Teaching a nanobody to hold YtxJ, one trial at a time

The target is YtxJ, a bacillithiol system redox-active protein from an Acidobacteriota bacterium. Everything below, structures and outcomes alike, was computed; nothing was measured in an assay, so whether any of these designs really binds is unknown.

Target, YtxJ: MIVDLRQDHDLEDLVDRSKTDPVLIFKHSTQCPISAQAYEEFTDFAEGARGLVCGAVLVIENRRLSNAIAERFGLRHESPQALLIKDGRVVWHASHWSITSESLTEALVSYAESTHQRN

The binder is a nanobody, a single antibody domain that makes contact through three loops: CDR1, CDR2 and CDR3. Its residues are numbered straight along the chain.

Starting design: QVQLQESGGGLVAAGGSLRLSCAASGNISKFVPMGWYRQAPGKERELVASIILGRIKRYADSVKGRFTISRDNAKNTVYLAMASLKPEDTAVYYCAATENLYYVLFSGGGGPYAYWGQGTQVTVSS

Predicted structure:
Amino acid sequence: MIVDLRQDHDLEDLVDRSKTDPVLIFKHSTQCPISAQAYEEFTDFAEGARGLVCGAVLVIENRRLSNAIAERFGLRHESPQALLIKDGRVVWHASHWSITSESLTEALVSYAESTHQRN
Amino acid sequence: QVQLQESGGGLVAAGGSLRLSCAASGNISKFVPMGWYRQAPGKERELVASIILGRIKRYADSVKGRFTISRDNAKNTVYLAMASLKPEDTAVYYCAATENLYYVLFSGGGGPYAYWGQGTQVTVSS
């Protein structure tokens, strides 16, 4: 399931959730062909990783929230942009053509391997 | 719907080699994690090796350097090349696949895999 992020509290709920489980946020521009292709990659990935909490923000329609994400994480805004969040921090990000089902899969696997090393 | 059929098991002397095959029916995406598990008598089923995207490979510590997992996407087949076999490798080996990456990564590896083969016996004699 992909949560539609529209207000500040939607982002705060995902950040709070990241304290227990990783969360993936996708910044989407409906006017950008690169973003449209990356969004297809993101949705295909999310379907194969059911259980991962995912959120999407429409950066033009919700510009204030999109800017708030950049400020909160200290990360230059780009669209499309994907952010993997744990414990309120970005543990991986990618933008533009770097967002693919493969790169998203590799990011999640790498995160999982780092947590298994602490056990 | 995916059906998995293992082959290549058997009796082999210690130090020997075997190659297990897992043929999958249907079209399995490269994003579907596939793996080999084994269960020895009196023990829990354990992950031996897994492969994602045809290239991201994970191995149990007990088999690193001796076993190699690979996938031939054209044949819808996953292989486990086993070398330097030891008596403690004796087990029923199961092929497994899931369409849910999250559960494979975070639910302990032996959880809700969607598809399992019937298993193939590997017996390593001293």

In its modelled pose, the starting design leaned on target helices that mix acidic and greasy residues. In CDR1, K30 formed a salt bridge with the target's E102, and F31 lay over S101 and E102. In CDR2, I52 and I56 met V109, L53 sat against T105 and E106, R55 paired with E106, and R58 hydrogen-bonded to H116. CDR3 supplied the rest: N100, L101 and Y102 along the stretch from G48 to L52, and L105 and F106 over L108, V109, Y111 and A112. Each trial below was compared with the best design so far, the parent sequence.

1. The first trial was a single replacement in CDR3, F106P. The binder's F106 had rested on the target's L108, Y111 and A112. In terms of binding the target, F106P presumably made the binder inferior to the parent sequence, which stayed unchanged. No reliable placement was predicted for P106. Proline has no aromatic ring to spread over those residues, which may be the reason.

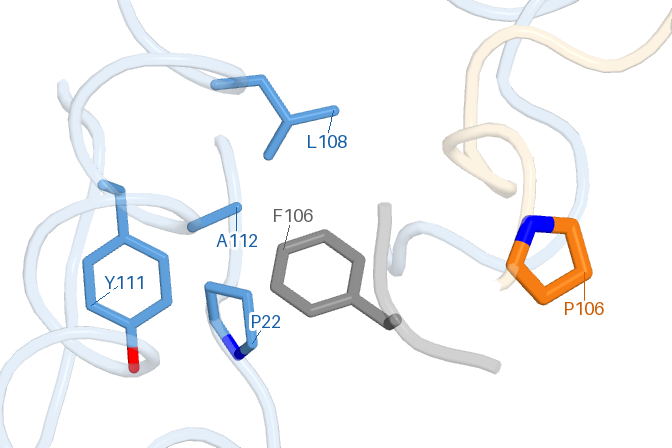
Close-up of F106P laid onto the earlier design's pose, with the old side chain in gray, the new one in orange and the target's P22, L108, Y111 and A112 in blue. Each close-up shows one of several predicted models, with close polar atoms joined by dashes; the text goes by what most predictions agree on, which may be fewer bonds.

2. Next came P33V in CDR1, where P33 had no steady contact with the target. With the parent sequence as the baseline, P33V was predicted to raise affinity for the target, and it was carried forward. V33 touched nothing on the target either, and the model even lost the contacts of K30 and F31 with S101 and E102. The contacts therefore don't explain the gain.

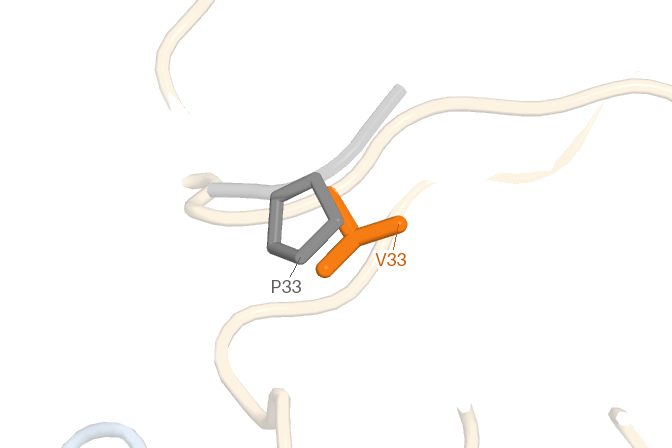
Close-up of P33V, with no target residue close enough to be drawn.

3. The third trial joined I56V in CDR2 with Y102L and Y103R in CDR3. I56 had only grazed the target's E106 and V109, Y102 had covered A49, G51 and L52, and Y103 had brushed R50 and G51. The triple variant was annotated as affinity-enhancing, a computed verdict, and all three replacements were kept. The pose shifted: V56 settled on T105, E106 and V109, and L102 on D21, G51, L52 and L108, while R103 found no steady partner. L53 gained F45 and G48, but R55 lost its salt bridges with E102 and E106. The fuller greasy contact may have helped, though the trial cannot say which replacement mattered.

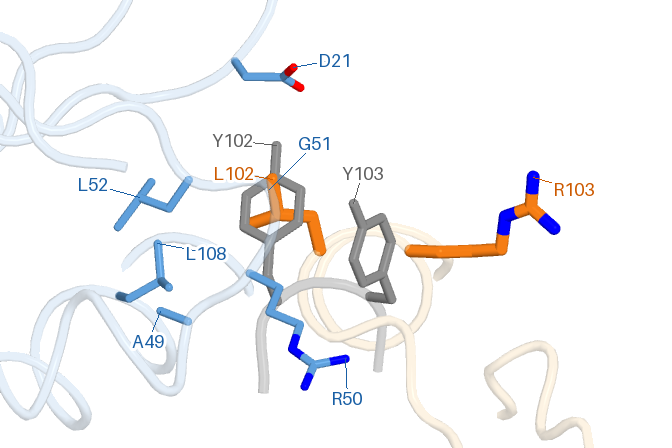
Close-up of Y102L and Y103R, with the target's D21, A49, R50, G51, L52 and L108.

4. The fourth trial combined R55T, L102I and G110A. In the new pose R55 paired with the target's D44 and lay on S101, L102 covered D21, G51, L52 and L108, and G110 touched nothing. In terms of binding the target, this set presumably made the binder about on par with the parent sequence, which was retained. T55 moved onto E102, I102 kept only G51 and L52, and A110 stayed clear of the target. Leucine and isoleucine are equally greasy, which may be why so little changed at 102.

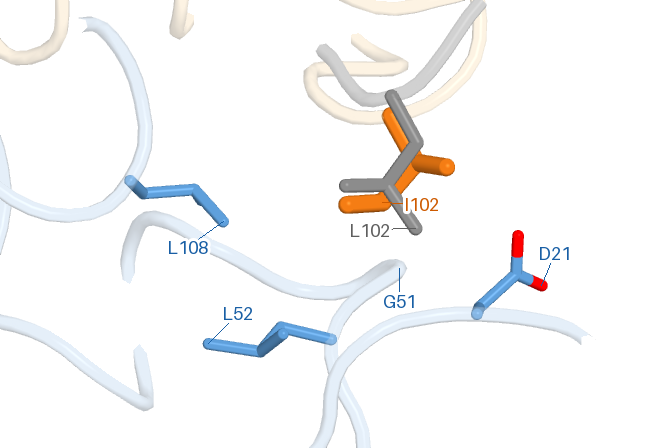
Close-up of L102I, with the target's D21, G51, L52 and L108.

5. V56H tested CDR2 alone. V56 had been resting on the target's T105, E106 and V109. With the parent sequence as the baseline, V56H was predicted to lower affinity by a large margin, and it was dropped. The model gave H56 no dependable position. Histidine is larger and more polar than valine, so it probably suits this spot poorly.

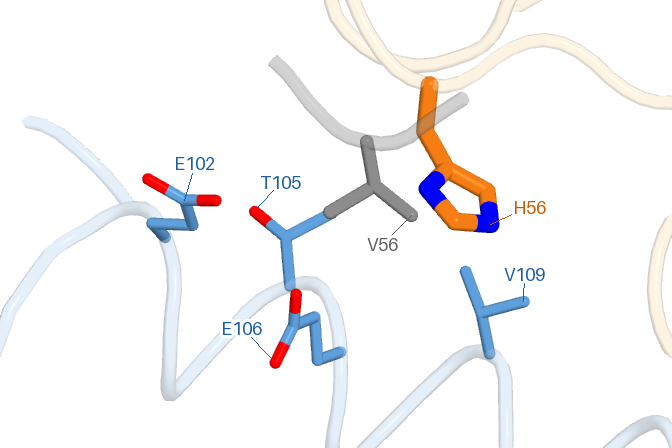
Close-up of V56H, with the target's E102, T105, E106 and V109.

6. The sixth trial paired R55K in CDR2 with L105D and F106Y in CDR3. R55 held D44 and S101; L105 covered L108 and V109, with its backbone hydrogen-bonded to H116; F106 lay on P22, Y111 and A112. The variant was annotated as affinity-lowering, again by prediction, and the parent sequence stood. K55 kept the salt bridge with D44, D105 turned to H116, and Y106 moved to V109, A112 and E113. One likely cost is the charged aspartate replacing a greasy leucine, but the three changes were not separated.

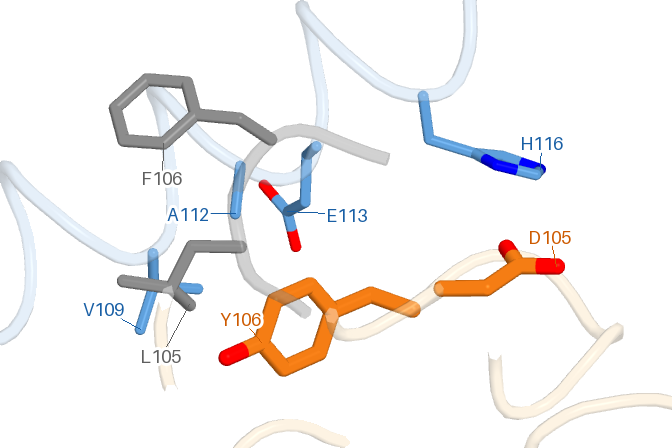
Close-up of F106Y and L105D, the old binder laid onto the new pose, with the target's V109, A112, E113 and H116.

7. I52T, L105F and G108Q were tried together. I52 had sat against the target's T105 and V109, L105 against L108 and V109, and the backbones of both L105 and G108 had hydrogen-bonded to H116. In terms of binding the target, the set presumably made the binder far inferior to the parent sequence, so none was kept. None of the three new residues was placed with any certainty. Threonine is more polar than isoleucine and phenylalanine bulkier than leucine, so either could have disturbed the fit.

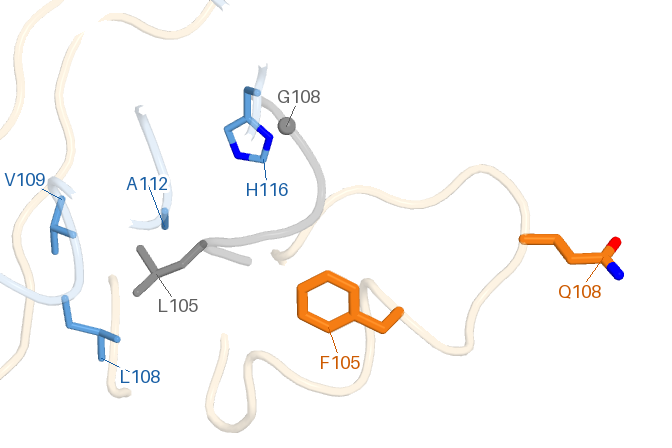
Close-up of L105F and G108Q laid onto the earlier design's pose, with the target's L108, V109, A112 and H116.

8. F106K went back to position 106 by itself, where the phenylalanine met P22, Y111 and A112. With the parent sequence as the baseline, F106K was predicted to keep affinity about level, and the parent was left as it was. K106 formed a salt bridge with the target's D21, while the backbone hydrogen bonds from L105 and G108 to H116 disappeared. The new pairing of opposite charges may have made up for the lost greasy contact.

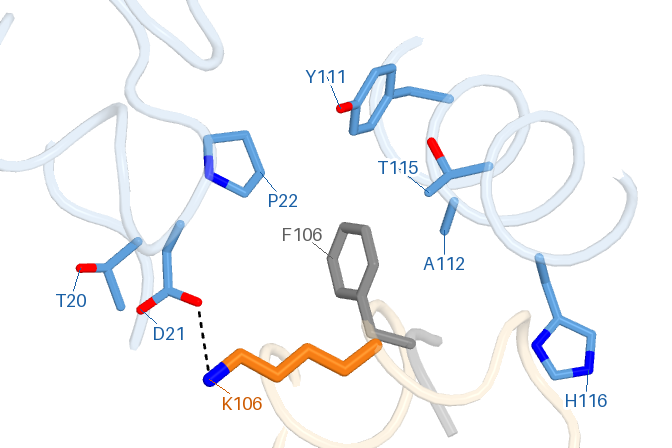
Close-up of F106K, with the target's T20, D21, P22, Y111, A112, T115 and H116.

9. R55V was tested alone. R55 still held its salt bridge with the target's D44 and its contact with S101. R55V was annotated as affinity-enhancing in the predictions, and V55 joined the parent sequence. The new side chain lay against E102 and T105, while L53 let go of A49. Perhaps the salt bridge was worth little here, since charged groups must shed water to pair.

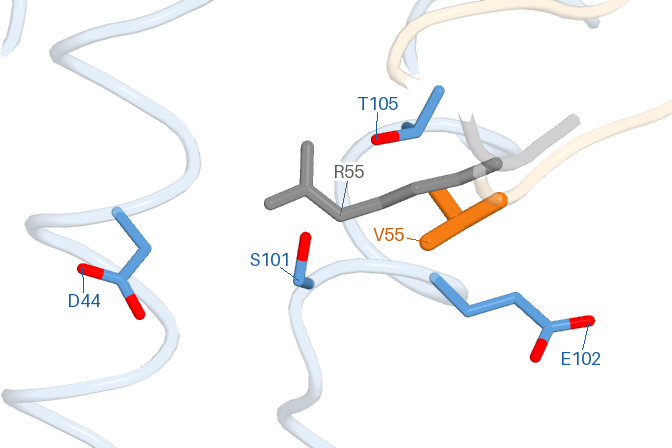
Close-up of R55V, with the target's D44, S101, E102 and T105.

10. The tenth trial made G111D and P112A, late in CDR3, where neither old residue touched the target. In terms of binding the target, the pair presumably made the binder superior to the parent sequence, and both replacements were carried forward. D111 and A112 made no steady contact either. The one listed gain was V32 meeting the target's G48, far too little to explain the result.

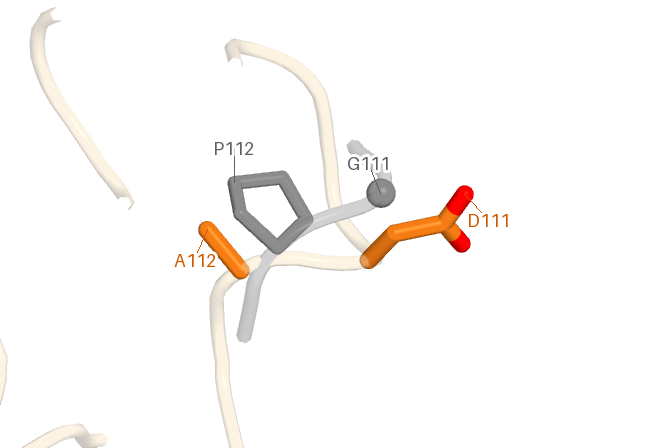
Close-up of G111D and P112A, with no target residue close enough to be drawn.

11. R58G, L105G and S107E came next. R58 now formed salt bridges with the target's E106 and E113 and also lay on V109; L105 covered L108, V109 and A112; S107 was free. With the parent sequence as the baseline, the set was predicted to lower affinity greatly, and it was set aside. G58 and E107 touched nothing steadily, G105 only skimmed E113, and the pose shifted. Glycine has no side chain to replace either the charge or the greasy surface, a plausible cause.

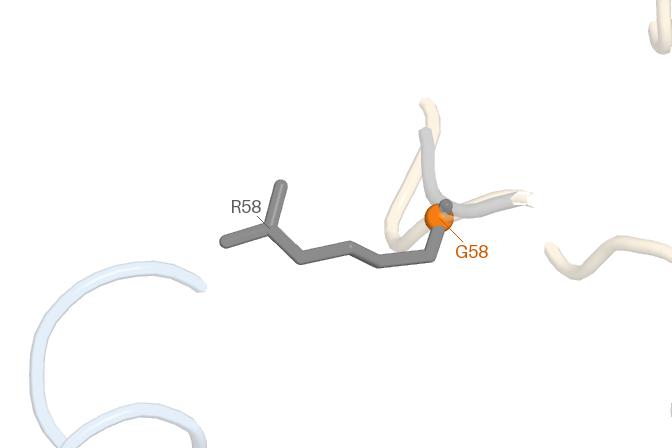
Close-up of R58G, the old binder laid onto the new pose, with no target residue close enough to be drawn.

12. R58G returned with L105I and F106I. R58 and L105 had the contacts just described, and F106 covered P22, L108, Y111 and A112. This variant was annotated as strongly affinity-lowering, by prediction, and the parent sequence held. G58 again had no partner, I105 kept L108 and V109, I106 kept only P22, and the pose shifted once more. Losing arginine's positive charge beside two glutamates may have contributed.

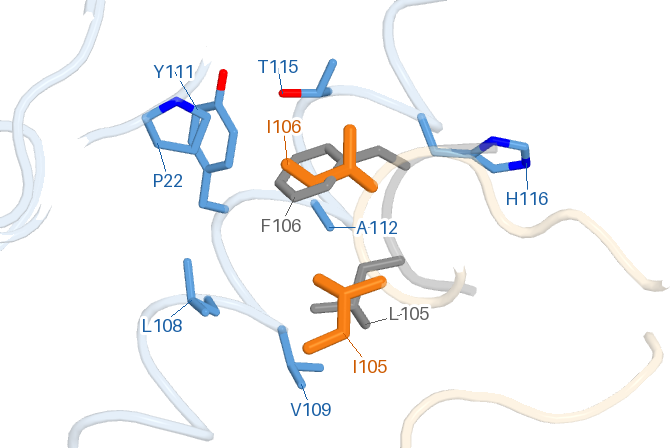
Close-up of F106I and L105I, with the target's P22, L108, V109, Y111, A112, T115 and H116.

13. I52V, V55R and F106D formed the next set. I52 touched T105 and V109, V55 touched E102 and T105, and F106 lay over P22, L108, Y111 and A112. In terms of binding the target, the set presumably made the binder far inferior to the parent sequence, which was kept. V52 held the same contacts and R55 regained D44 and S101. D106 landed near the target's D21, and two negative charges repel, a likely part of the loss.

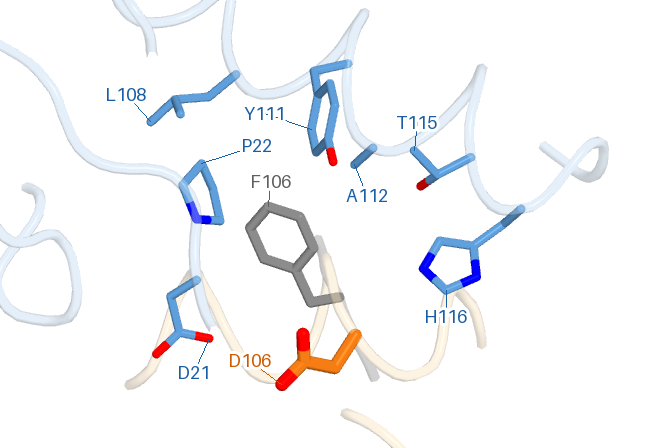
Close-up of F106D, with the target's D21, P22, L108, Y111, A112, T115 and H116.

14. V56A trimmed a CDR2 side chain that lay on the target's T105 and E106. With the parent sequence as the baseline, V56A was predicted to lower affinity, and V56 remained. A56 reached only T105, as might be expected of a smaller side chain.

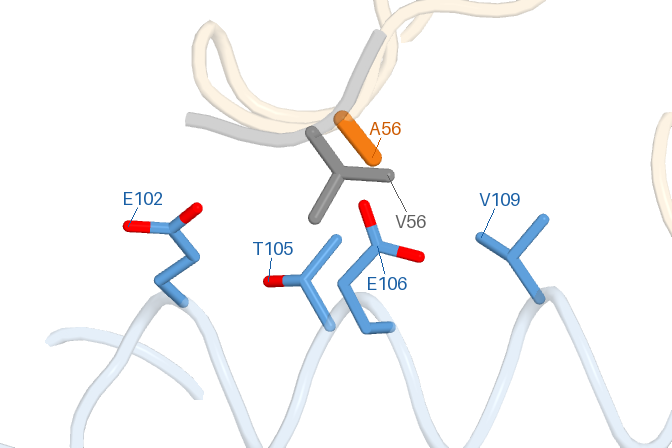
Close-up of V56A, with the target's E102, T105, E106 and V109.

15. L101P changed a CDR3 residue resting on the target's A49. The variant was annotated as affinity-lowering, a modelled result, and L101 stayed. P101 still met A49, so the contacts don't explain the loss; proline's rigid backbone may have strained the loop.

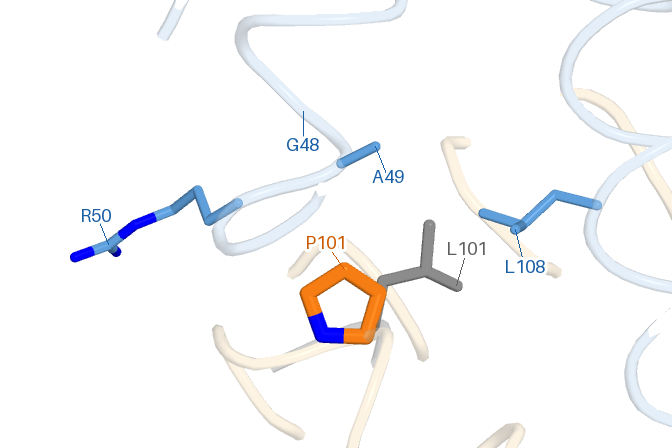
Close-up of L101P, with the target's G48, A49, R50 and L108.

16. The last trial paired L105Y with F106L. L105 had covered L108, V109 and A112, and F106 had covered P22, L108, Y111 and A112. In terms of binding the target, the pair presumably made the binder far inferior to the parent sequence, and neither was adopted. Y105 reached V109, A112 and E113, with its backbone hydrogen-bonded to H116, while L106 kept only P22 and A112. The smaller, non-aromatic L106 may have covered less of the surface.

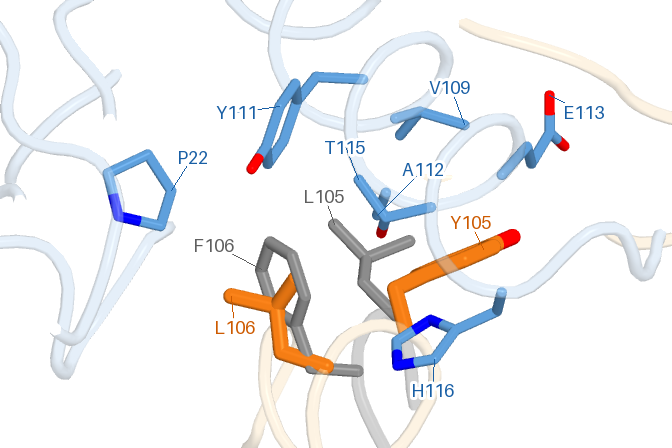
Close-up of F106L and L105Y, with the target's P22, V109, Y111, A112, E113, T115 and H116.

The overall best was therefore the design from the tenth trial, predicted to be far better than the start. It carries P33V, R55V, I56V, Y102L, Y103R, G111D and P112A.

Final design: QVQLQESGGGLVAAGGSLRLSCAASGNISKFVVMGWYRQAPGKERELVASIILGVVKRYADSVKGRFTISRDNAKNTVYLAMASLKPEDTAVYYCAATENLLRVLFSGGGDAYAYWGQGTQVTVSS

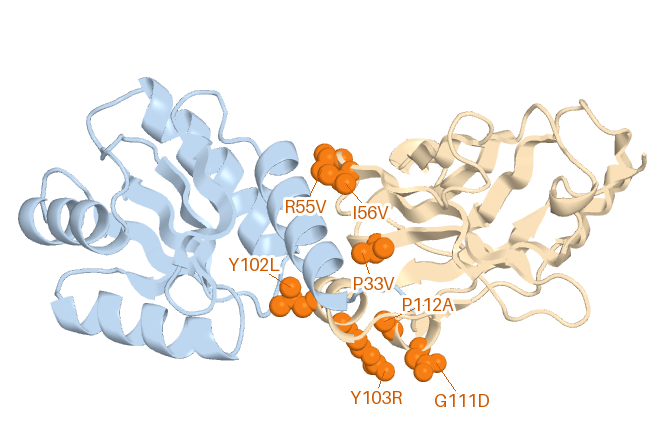
The whole final complex, target in pale blue and binder in pale orange, with the side chains that differ from the start as orange spheres.

What does this target want from a binder? The predictions favor a mostly greasy surface with one well-placed positive charge. In CDR2, compact valines suit positions 55 and 56, beside the target's E102, T105 and E106. At 56, histidine and alanine each did worse alone; at 55, valine beat arginine directly. I52 and L53 complete that patch, though L53 was never varied and I52 changed only in company. R58, between E106 and E113, looks worth keeping: both sets that removed it fell far behind, but neither tested it alone.

In CDR3, L101 and L102 cover A49, G51 and L52, and proline at 101 is best avoided. Leucine at 105 and phenylalanine at 106 lie over L108, V109, Y111 and A112. Every set that changed L105 did worse, always with other changes alongside. At 106, proline lost alone and lysine held level, so an aromatic ring isn't strictly required; aspartate, near the target's D21, looks risky. Finally, V33, D111 and A112 are favored without touching the target, a reminder that contacts tell only part of the story.